# Shaping a minibinder against Dictyostelium profilin

The target is profilin from Dictyostelium: MQMIDAEIIKKCEYMDNEASLCFLLIKDDNIVYKSKSFLLLDSDILQFKELFTAFNQGQLLSINNAPFSVDEKDNVENNYFTGKDNNGNIIHIKETLGFIFVVIVSPDSSLKRKEILELAHNLIEVK

The starting design is an 84-residue minibinder: MKLSKKEKEEIAKQAFEILLNSKSADDFRKRIKEKFGEELAEYFEIIIEDAYKMKQGAEELGIDKAIMWTVFLAKMQRVFKAMQ

Folding the sequences together gives this model.
Amino acid sequence: MQMIDAEIIKKCEYMDNEASLCFLLIKDDNIVYKSKSFLLLDSDILQFKELFTAFNQGQLLSINNAPFSVDEKDNVENNYFTGKDNNGNIIHIKETLGFIFVVIVSPDSSLKRKEILELAHNLIEVK
Amino acid sequence: MKLSKKEKEEIAKQAFEILLNSKSADDFRKRIKEKFGEELAEYFEIIIEDAYKMKQGAEELGIDKAIMWTVFLAKMQRVFKAMQ
């Protein structure tokens, strides 16, 4: 098992503890960090990698048996997807440097595309 | 009180700037009251101590402003909900 950068784990713990952010961080199909509120089945992990290699418009992504309809139109950077569930919750899925960063927010959240992309950058790319 | 999305964003930006320049939770509380008035400041009480603790933790761990801003926005949602 490869060691994950302790700085990344520290940042994840900070976000989980201070924001109660619902998020997941994956590297090479292994969970690096899963926030307390992020509910996930073991089989769900493979879907994220498949999105980046074989996405179909309108594809359903199942997270803990909750379906999200994924919309390719938000792929300005080619490594970013969003989806919505039946309650209007939004899933953000960003890949960078071999990490997949997943965040689920409520429909009234102030965290939008810009904030999520900046967060992924500062969590993973900035040392 | 009803606020537009743009008004909420502006209030959050101003409050975050105040937080970054505050020397204590009490200083933050005082500056929020001075900036926004007593009525609005009363809603901020929901997060005053928590936000300052969040800033202290970020400084100790070397957490950059972008991550801190995201965390602060999450806390501000509680304030905005109370105002509705």
């Amino acid at each position: 098992m490869q060691m994950i950068d302790a700085e990344i784990i520290k940042k994840c713990e900070y976000m989980d503890n201070e924001a109660s952010l619902c998020f997941l961080l994956i590297k090479d199909d292994n969970i690096v960090y899963k926030s307390k509120s992020f509910l996930l089945l073991d089989s769900d992990i493979l879907q994220f990698k498949e999105l980046f290699t074989a996405f179909n418009q309108g594809q359903l992504l199942s997270i803990n048996n909750a379906p999200f309809s994924v919309d390719e139109k938000d792929n300005v950077e080619n490594n970013y997807f969003t989806g919505k569930d039946n309650n209007g919750n939004i899933i953000h899925i960003k890949e960078t440097l071999g990490f997949i960063f997943v965040v689920i927010v409520s429909p009234d959240s102030s965290l939008k595309r810009k904030e999520i992309l900046e967060l992924a950058h500062n969590l993973i790319e900035v040392k | 009180m009803k606020l537009s999305k743009k008004e909420k964003e502006e209030i959050a930006k101003q409050a975050f700037e105040i937080l970054l320049n505050s020397k204590s939770a009490d200083d933050f509380r005082k500056r929020i009251k001075e900036k926004f008035g007593e009525e609005l400041a009363e809603y901020f009480e929901i997060i005053i101590e928590d936000a300052y603790k969040m800033k202290q933790g970020a400084e100790e761990l070397g957490i950059d402003k972008a991550i801190m801003w995201t965390v602060f926005l999450a806390k501000m949602q509680r304030v905005f909900k109370a105002m509705q």

The site includes a helical face, where target Tyr14, Met15, Ala19 and Leu119 lie among charged and polar residues, and a loop around target Asp108 to Leu111. Binder helix 4 spans both, while helix 3 and the following loop gather around target Tyr14.

Every structure and binding effect here is computed rather than measured. Each trial makes substitutions in the incumbent, the best binder so far.

## The rim and centre of the site

Problem: Trial 1 combines K55E and I63D. Binder Lys55, in helix 3, has no lasting target contact, while loop residue Ile63 rests against target Lys11 and Tyr14. Is the variant likely to gain or lose affinity?

Solution: It is predicted to lose affinity, so the start remains the incumbent. Neither new residue keeps a hold on the target. Losing isoleucine's nonpolar packing is a plausible cause, though the two substitutions are not separated.

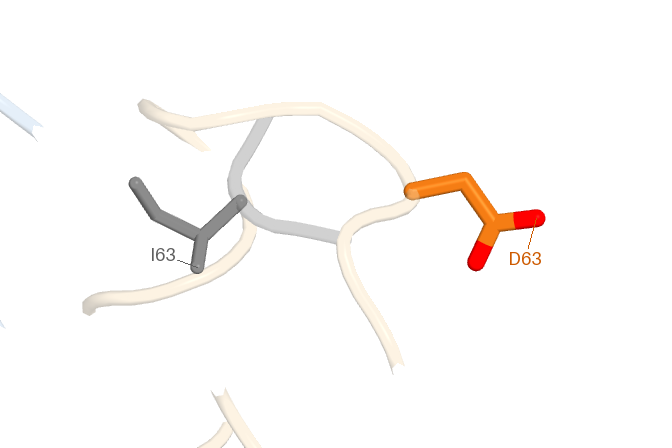
I63D, with the old binder laid onto the new pose, shows the old side chain in gray and the new in orange; target residues, blue elsewhere, are too distant to draw. Dashes in these pictures mark polar contacts in a single prediction; the text goes by what most predictions agree on, which may be fewer bonds.

Problem: Trial 2 makes E9Q in helix 1, where binder Glu9 has no regular target partner. What is the effect on binding?

Solution: Positive, by prediction, and E9Q is carried forward. Gln9 just grazes target Glu115. So light a contact explains little, but removing a negative charge near that glutamate may ease repulsion.

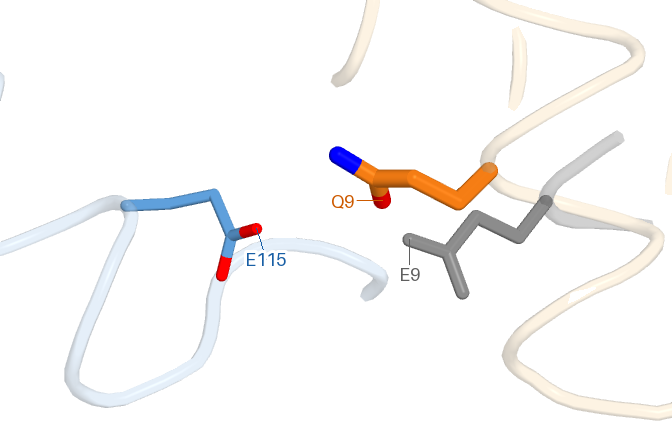
E9Q is shown beside target Glu115.

Problem: Trial 3 turns to helix 4, where binder Val71 nestles among target Tyr14, Met15, Glu18 and Ala19, and binder Leu73 meets target Leu111. What happens to binding with V71I and L73F?

Solution: Predicted binding gets much weaker, and the variant cannot be placed reliably on the target. Both side chains grow, so crowding is plausible, but this trial alone cannot assign blame.

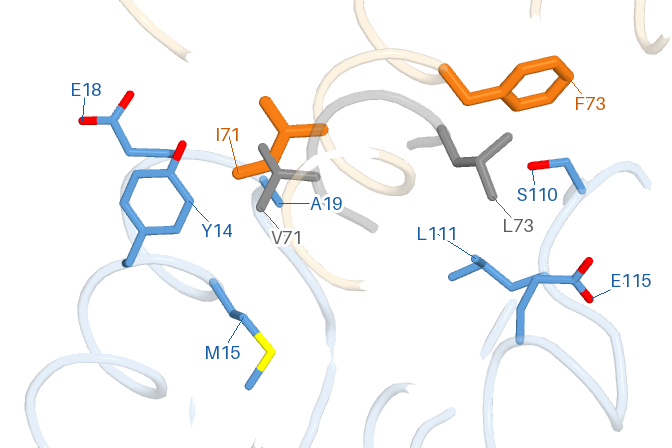
V71I and L73F are shown with target residues including Tyr14, Glu18 and Leu111.

Problem: Trial 4 makes I63Q. In the incumbent, binder Ile63 lies against target Lys10, Lys11 and Tyr14. Does the substitution raise binding?

Solution: It doesn't; it sharply lowers predicted binding, leaving no dependable pose. Lysines have hydrocarbon stems beneath their charged tips, and together with the tyrosine ring these probably suit isoleucine better than either glutamine or aspartate.

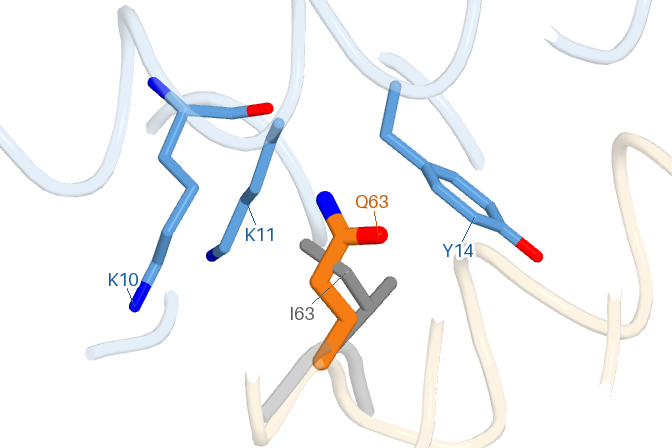
I63Q, laid onto the earlier design's pose, is shown with target Lys10, Lys11 and Tyr14.

Problem: Trial 5 makes V71Y, putting an aromatic ring where the binder's valine meets target Tyr14, Met15, Glu18 and Ala19. Should we expect affinity to rise or fall?

Solution: Expect a large fall. No convincing bound arrangement emerges. The valine sits close against a target helix, and tyrosine probably needs more room than that spot offers.

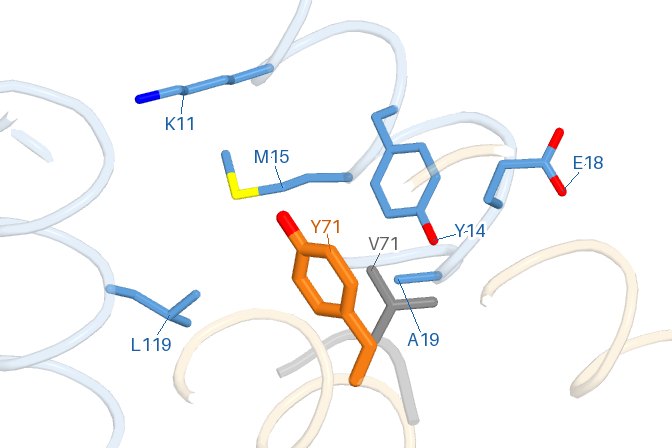
V71Y is shown with target residues including Tyr14, Met15, Glu18 and Ala19.

Problem: Trial 6 takes V71I alone, adding one carbon against those same target residues. What verdict describes its effect on binding?

Solution: Negative, in the prediction. Ile71 keeps target Tyr14, Met15 and Ala19 but loses Glu18. Binder Leu73 also leaves target Leu111, although binder Lys81 gains a salt bridge to target Asp108. Even a little extra bulk seems to shift the helix. The loss is smaller than in trial 3, suggesting that L73F adds harm there.

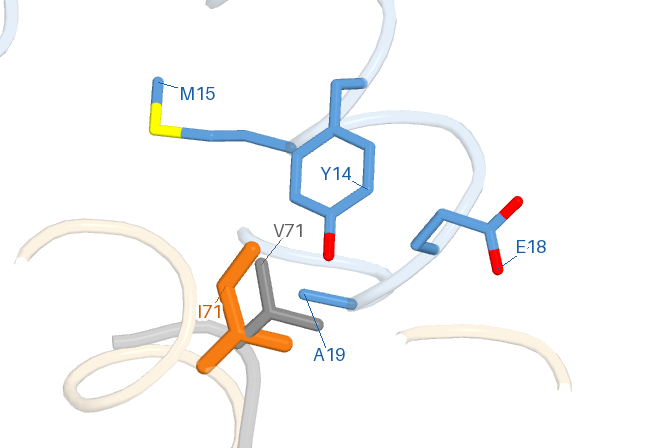
V71I is shown with target Tyr14, Met15, Glu18 and Ala19.

## Around target Asp108 and Glu18

Problem: Trial 7 concerns binder Gln77 in helix 4, which hydrogen-bonds to target Ser110 and the backbone of target Asp108. What happens if we go with Q77A?

Solution: Modelled binding gets weaker. Ala77 only brushes target Ser110. A methyl group cannot make the glutamine's hydrogen bonds, which probably help secure this end of the helix.

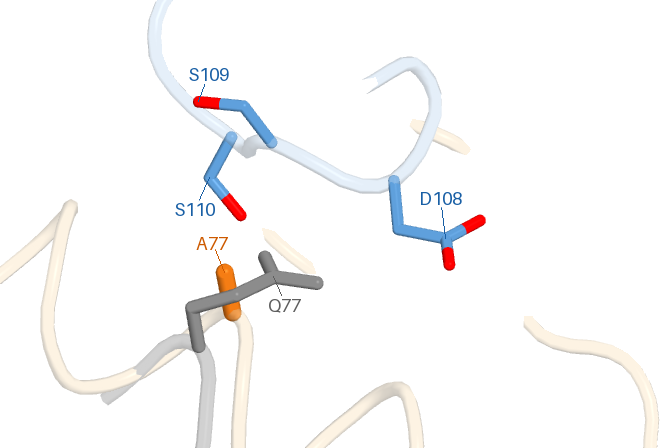
Q77A is shown with target Asp108, Ser109 and Ser110.

Problem: Trial 8 makes M54R in helix 3. Binder Met54 lies across target Tyr14 and Glu18, with a backbone hydrogen bond to the tyrosine. Does arginine raise binding?

Solution: No, it greatly lowers computed binding. Arg54 keeps contact with target Glu18 and forms a salt bridge to it, and binder Leu73 reaches target Glu115, but position 54 loses its hold on target Tyr14. The new charge pair apparently cannot replace that hold.

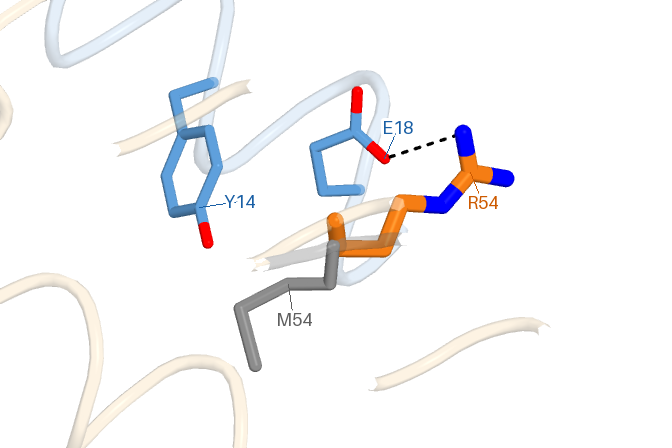
M54R is shown with target Tyr14 and Glu18.

## Along binder helix 4

Problem: Trial 9 pairs I67N with K81T. Binder Ile67 sits among target Lys11, Tyr14, Met15 and Asn122, while binder Lys81 has no persistent partner. Is a gain or a loss of affinity more likely?

Solution: A large loss is predicted, with no trustworthy pose. Polar asparagine in a largely nonpolar contact is the likelier cause, although K81T may contribute.

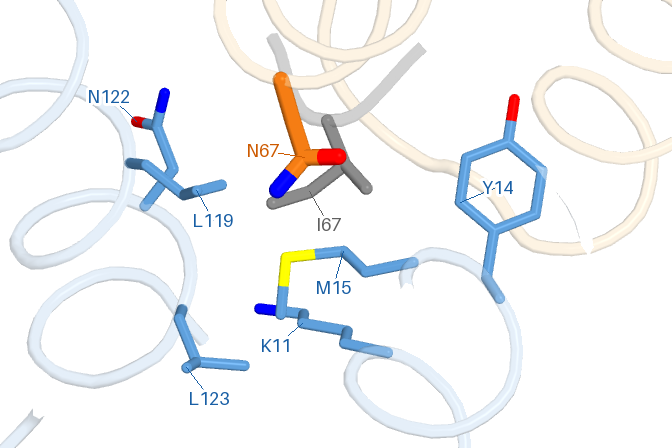
I67N is shown with target residues including Lys11, Tyr14, Met15 and Asn122.

Problem: Trial 10 makes I67T alone, keeping a branched side chain against target Lys11, Tyr14, Met15 and Asn122. How is binding affected?

Solution: Negatively, and by a wide predicted margin. The binder's placement is again uncertain. Threonine is shorter and carries a hydroxyl, so it probably fills this hydrophobic space poorly.

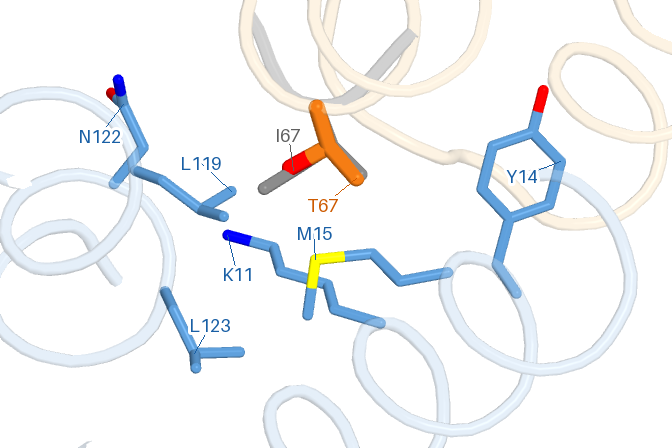
I67T is shown with target residues including Tyr14, Met15, Leu119 and Asn122.

Problem: Trial 11 changes binder Ile63, which touches target Lys10, Lys11 and Tyr14, and binder Ile67, which touches target Lys11, Tyr14, Met15 and Asn122. What happens with I63Q and I67L together?

Solution: Predicted binding weakens severely, and no reliable complex emerges. I63Q does this by itself, so we cannot tell whether leucine is tolerated at position 67.

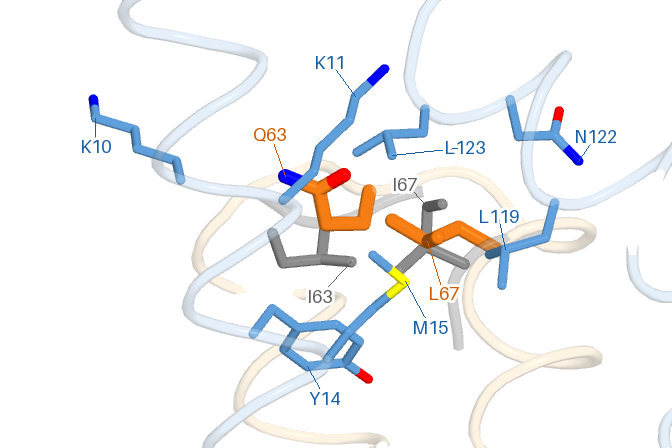
I67L and I63Q are shown with target residues including Lys10, Lys11, Tyr14 and Asn122.

Problem: Trial 12 makes L73M, exchanging one hydrophobic residue for another where binder Leu73 leans on target Leu111. Does that raise binding?

Solution: It doesn't; modelled binding drops steeply. Met73 loses target Leu111 and only skims target Ser110. Leucine's compact branch may fit better than a flexible chain, though the contacts hardly explain so large a drop.

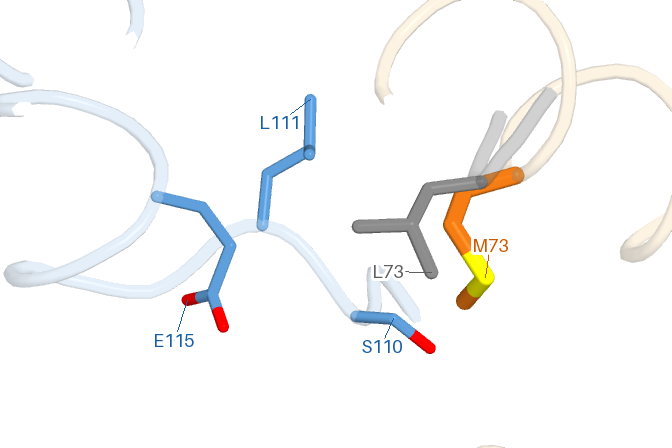
L73M is shown with target Ser110, Leu111 and Glu115.

Problem: Trial 13 makes K81R, keeping the positive charge of binder Lys81, which has no settled target contact. Is affinity likely to be gained or lost?

Solution: A gain is predicted, and K81R joins E9Q in the incumbent. Arg81 hydrogen-bonds to target Ser106 and forms a salt bridge with target Asp108. Its longer reach and broad guanidinium group probably let it engage both at once.

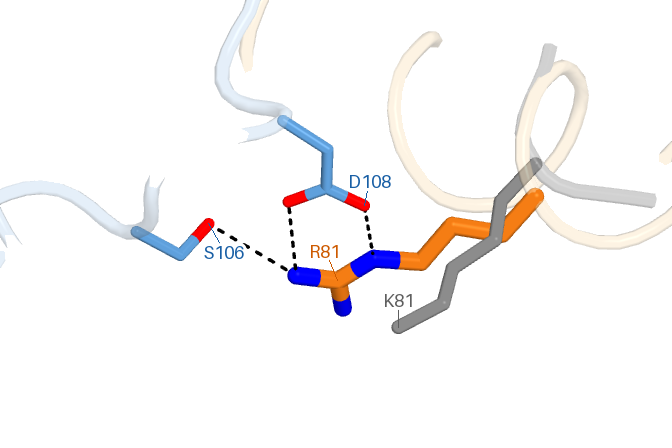
K81R is shown with target Ser106 and Asp108.

## The target's loop and helical face

Problem: Trial 14 makes Q84M at the binder's C-terminus, where Gln84 has no sustained contact with the target. What is the effect?

Solution: Neutral. Predicted binding is about the same, and the incumbent stays. Met84 finds no lasting partner either, which probably explains the indifference.

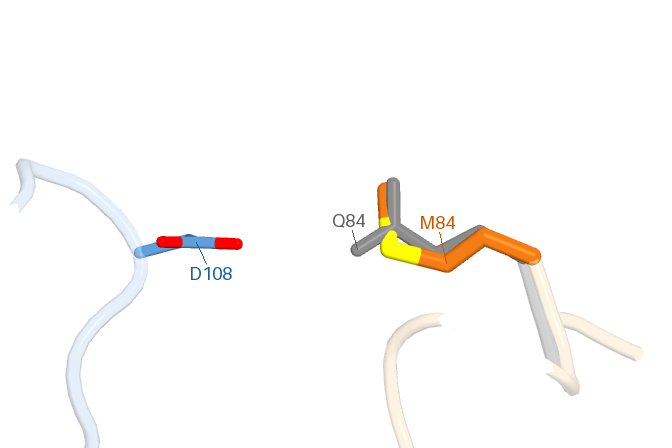
Q84M is shown with target Asp108.

Problem: Trial 15 alters binder Met54, which contacts target Tyr14 and Glu18, and binder Gln77, now hydrogen-bonded to target Asp108. What happens to binding with M54Y and Q77T?

Solution: It is predicted to get far weaker. Tyr54 keeps both neighbours but loses the backbone hydrogen bond. Thr77 rests against target Asp108 and Ser109 and hydrogen-bonds to target Ser110, which binder Leu73 now touches too. Binder Asp50 leaves the like-charged target Glu18, but binder Ile67 and Val71 both lose target Met15. Disturbed central packing may outweigh the gains, though neither substitution is tested alone.

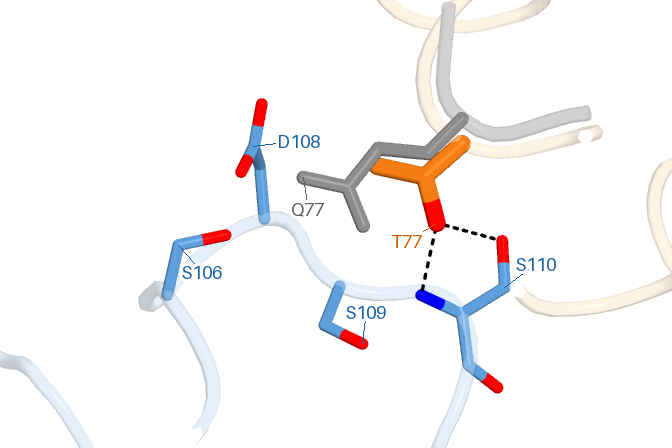
Q77T is shown with target Ser106, Asp108, Ser109 and Ser110.

Problem: Trial 16 makes V71F, offering a purely nonpolar ring where binder Val71 meets target Tyr14, Met15, Glu18 and Ala19. Does it raise binding?

Solution: No, predicted binding falls heavily, without a credible pose. Isoleucine, tyrosine and phenylalanine all fare worse than valine, the rings most of all, which points to a size limit.

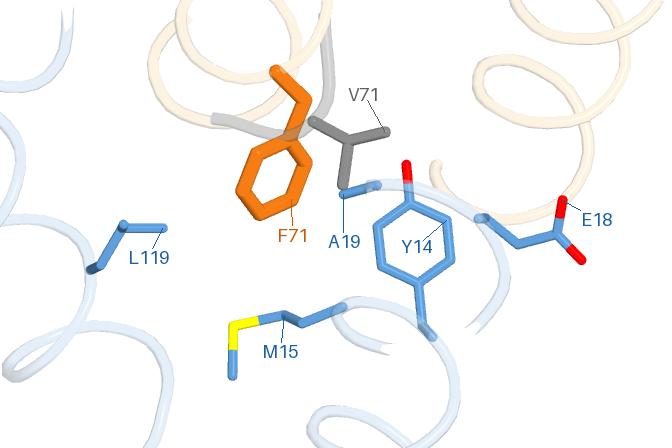
V71F is shown with target Tyr14, Met15, Glu18, Ala19 and Leu119.

Problem: Trial 17 combines K5E and A66P. Binder Lys5, in helix 1, lies near target Lys112, and binder Ala66, early in helix 4, touches target Asn122. Is this variant likely to gain or lose affinity?

Solution: It is predicted to gain a great deal, and both substitutions are kept. Glu5 hydrogen-bonds to target Ser110 and lies against target Lys112, while Pro66 retains target Asn122. Binder Leu73 gains target Ser110, and binder Thr70 loses target Leu111. Reversing the charge probably relieves repulsion, and proline may steady the start of the helix, but neither can be credited alone.

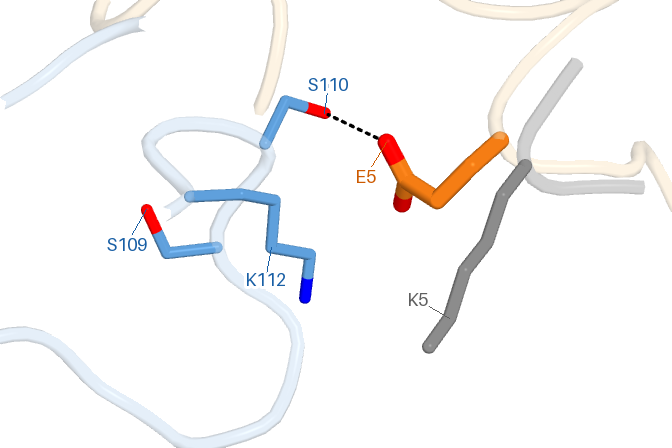
K5E is shown with target Ser109, Ser110 and Lys112.

## The whole interface

The best design carries K5E, E9Q, A66P and K81R, and is predicted to bind far better than the start: MKLSEKEKQEIAKQAFEILLNSKSADDFRKRIKEKFGEELAEYFEIIIEDAYKMKQGAEELGIDKPIMWTVFLAKMQRVFRAMQ

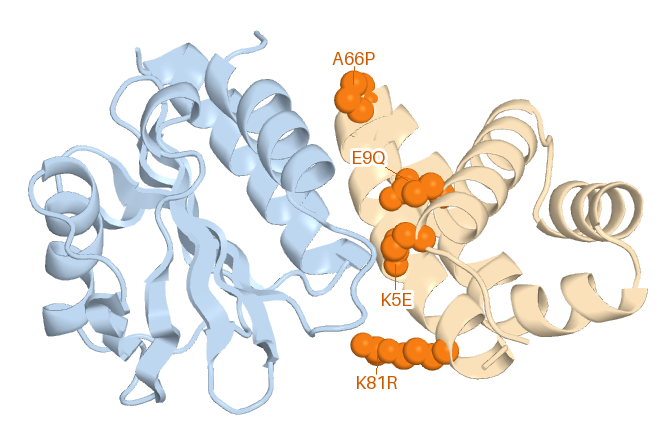
The final complex shows the target in pale blue, the binder in pale orange, and side chains that differ from the start as orange spheres.

What does this profilin want from a binder? The predictions favor a closely fitted hydrophobic centre around target Tyr14 and Met15, supplied by binder Met54, Ile63, Ile67 and the small Val71, with binder Leu73 against target Leu111.

Around the target loop, they favor hydrogen bonds and complementary charge. That means binder Gln77 for target Asp108 and Ser110, binder Arg81 for target Ser106 and Asp108, and neutral binder Gln9, which in the final complex hydrogen-bonds to target Glu115 and the Ser110 backbone. Binder Glu5, beside target Lys112, is favored in combination with binder Pro66.

The predictions argue against polar residues at binder positions 63 and 67, extra bulk at 71, methionine at 73, alanine at 77, and trading position 54's grip on target Tyr14 for a salt bridge.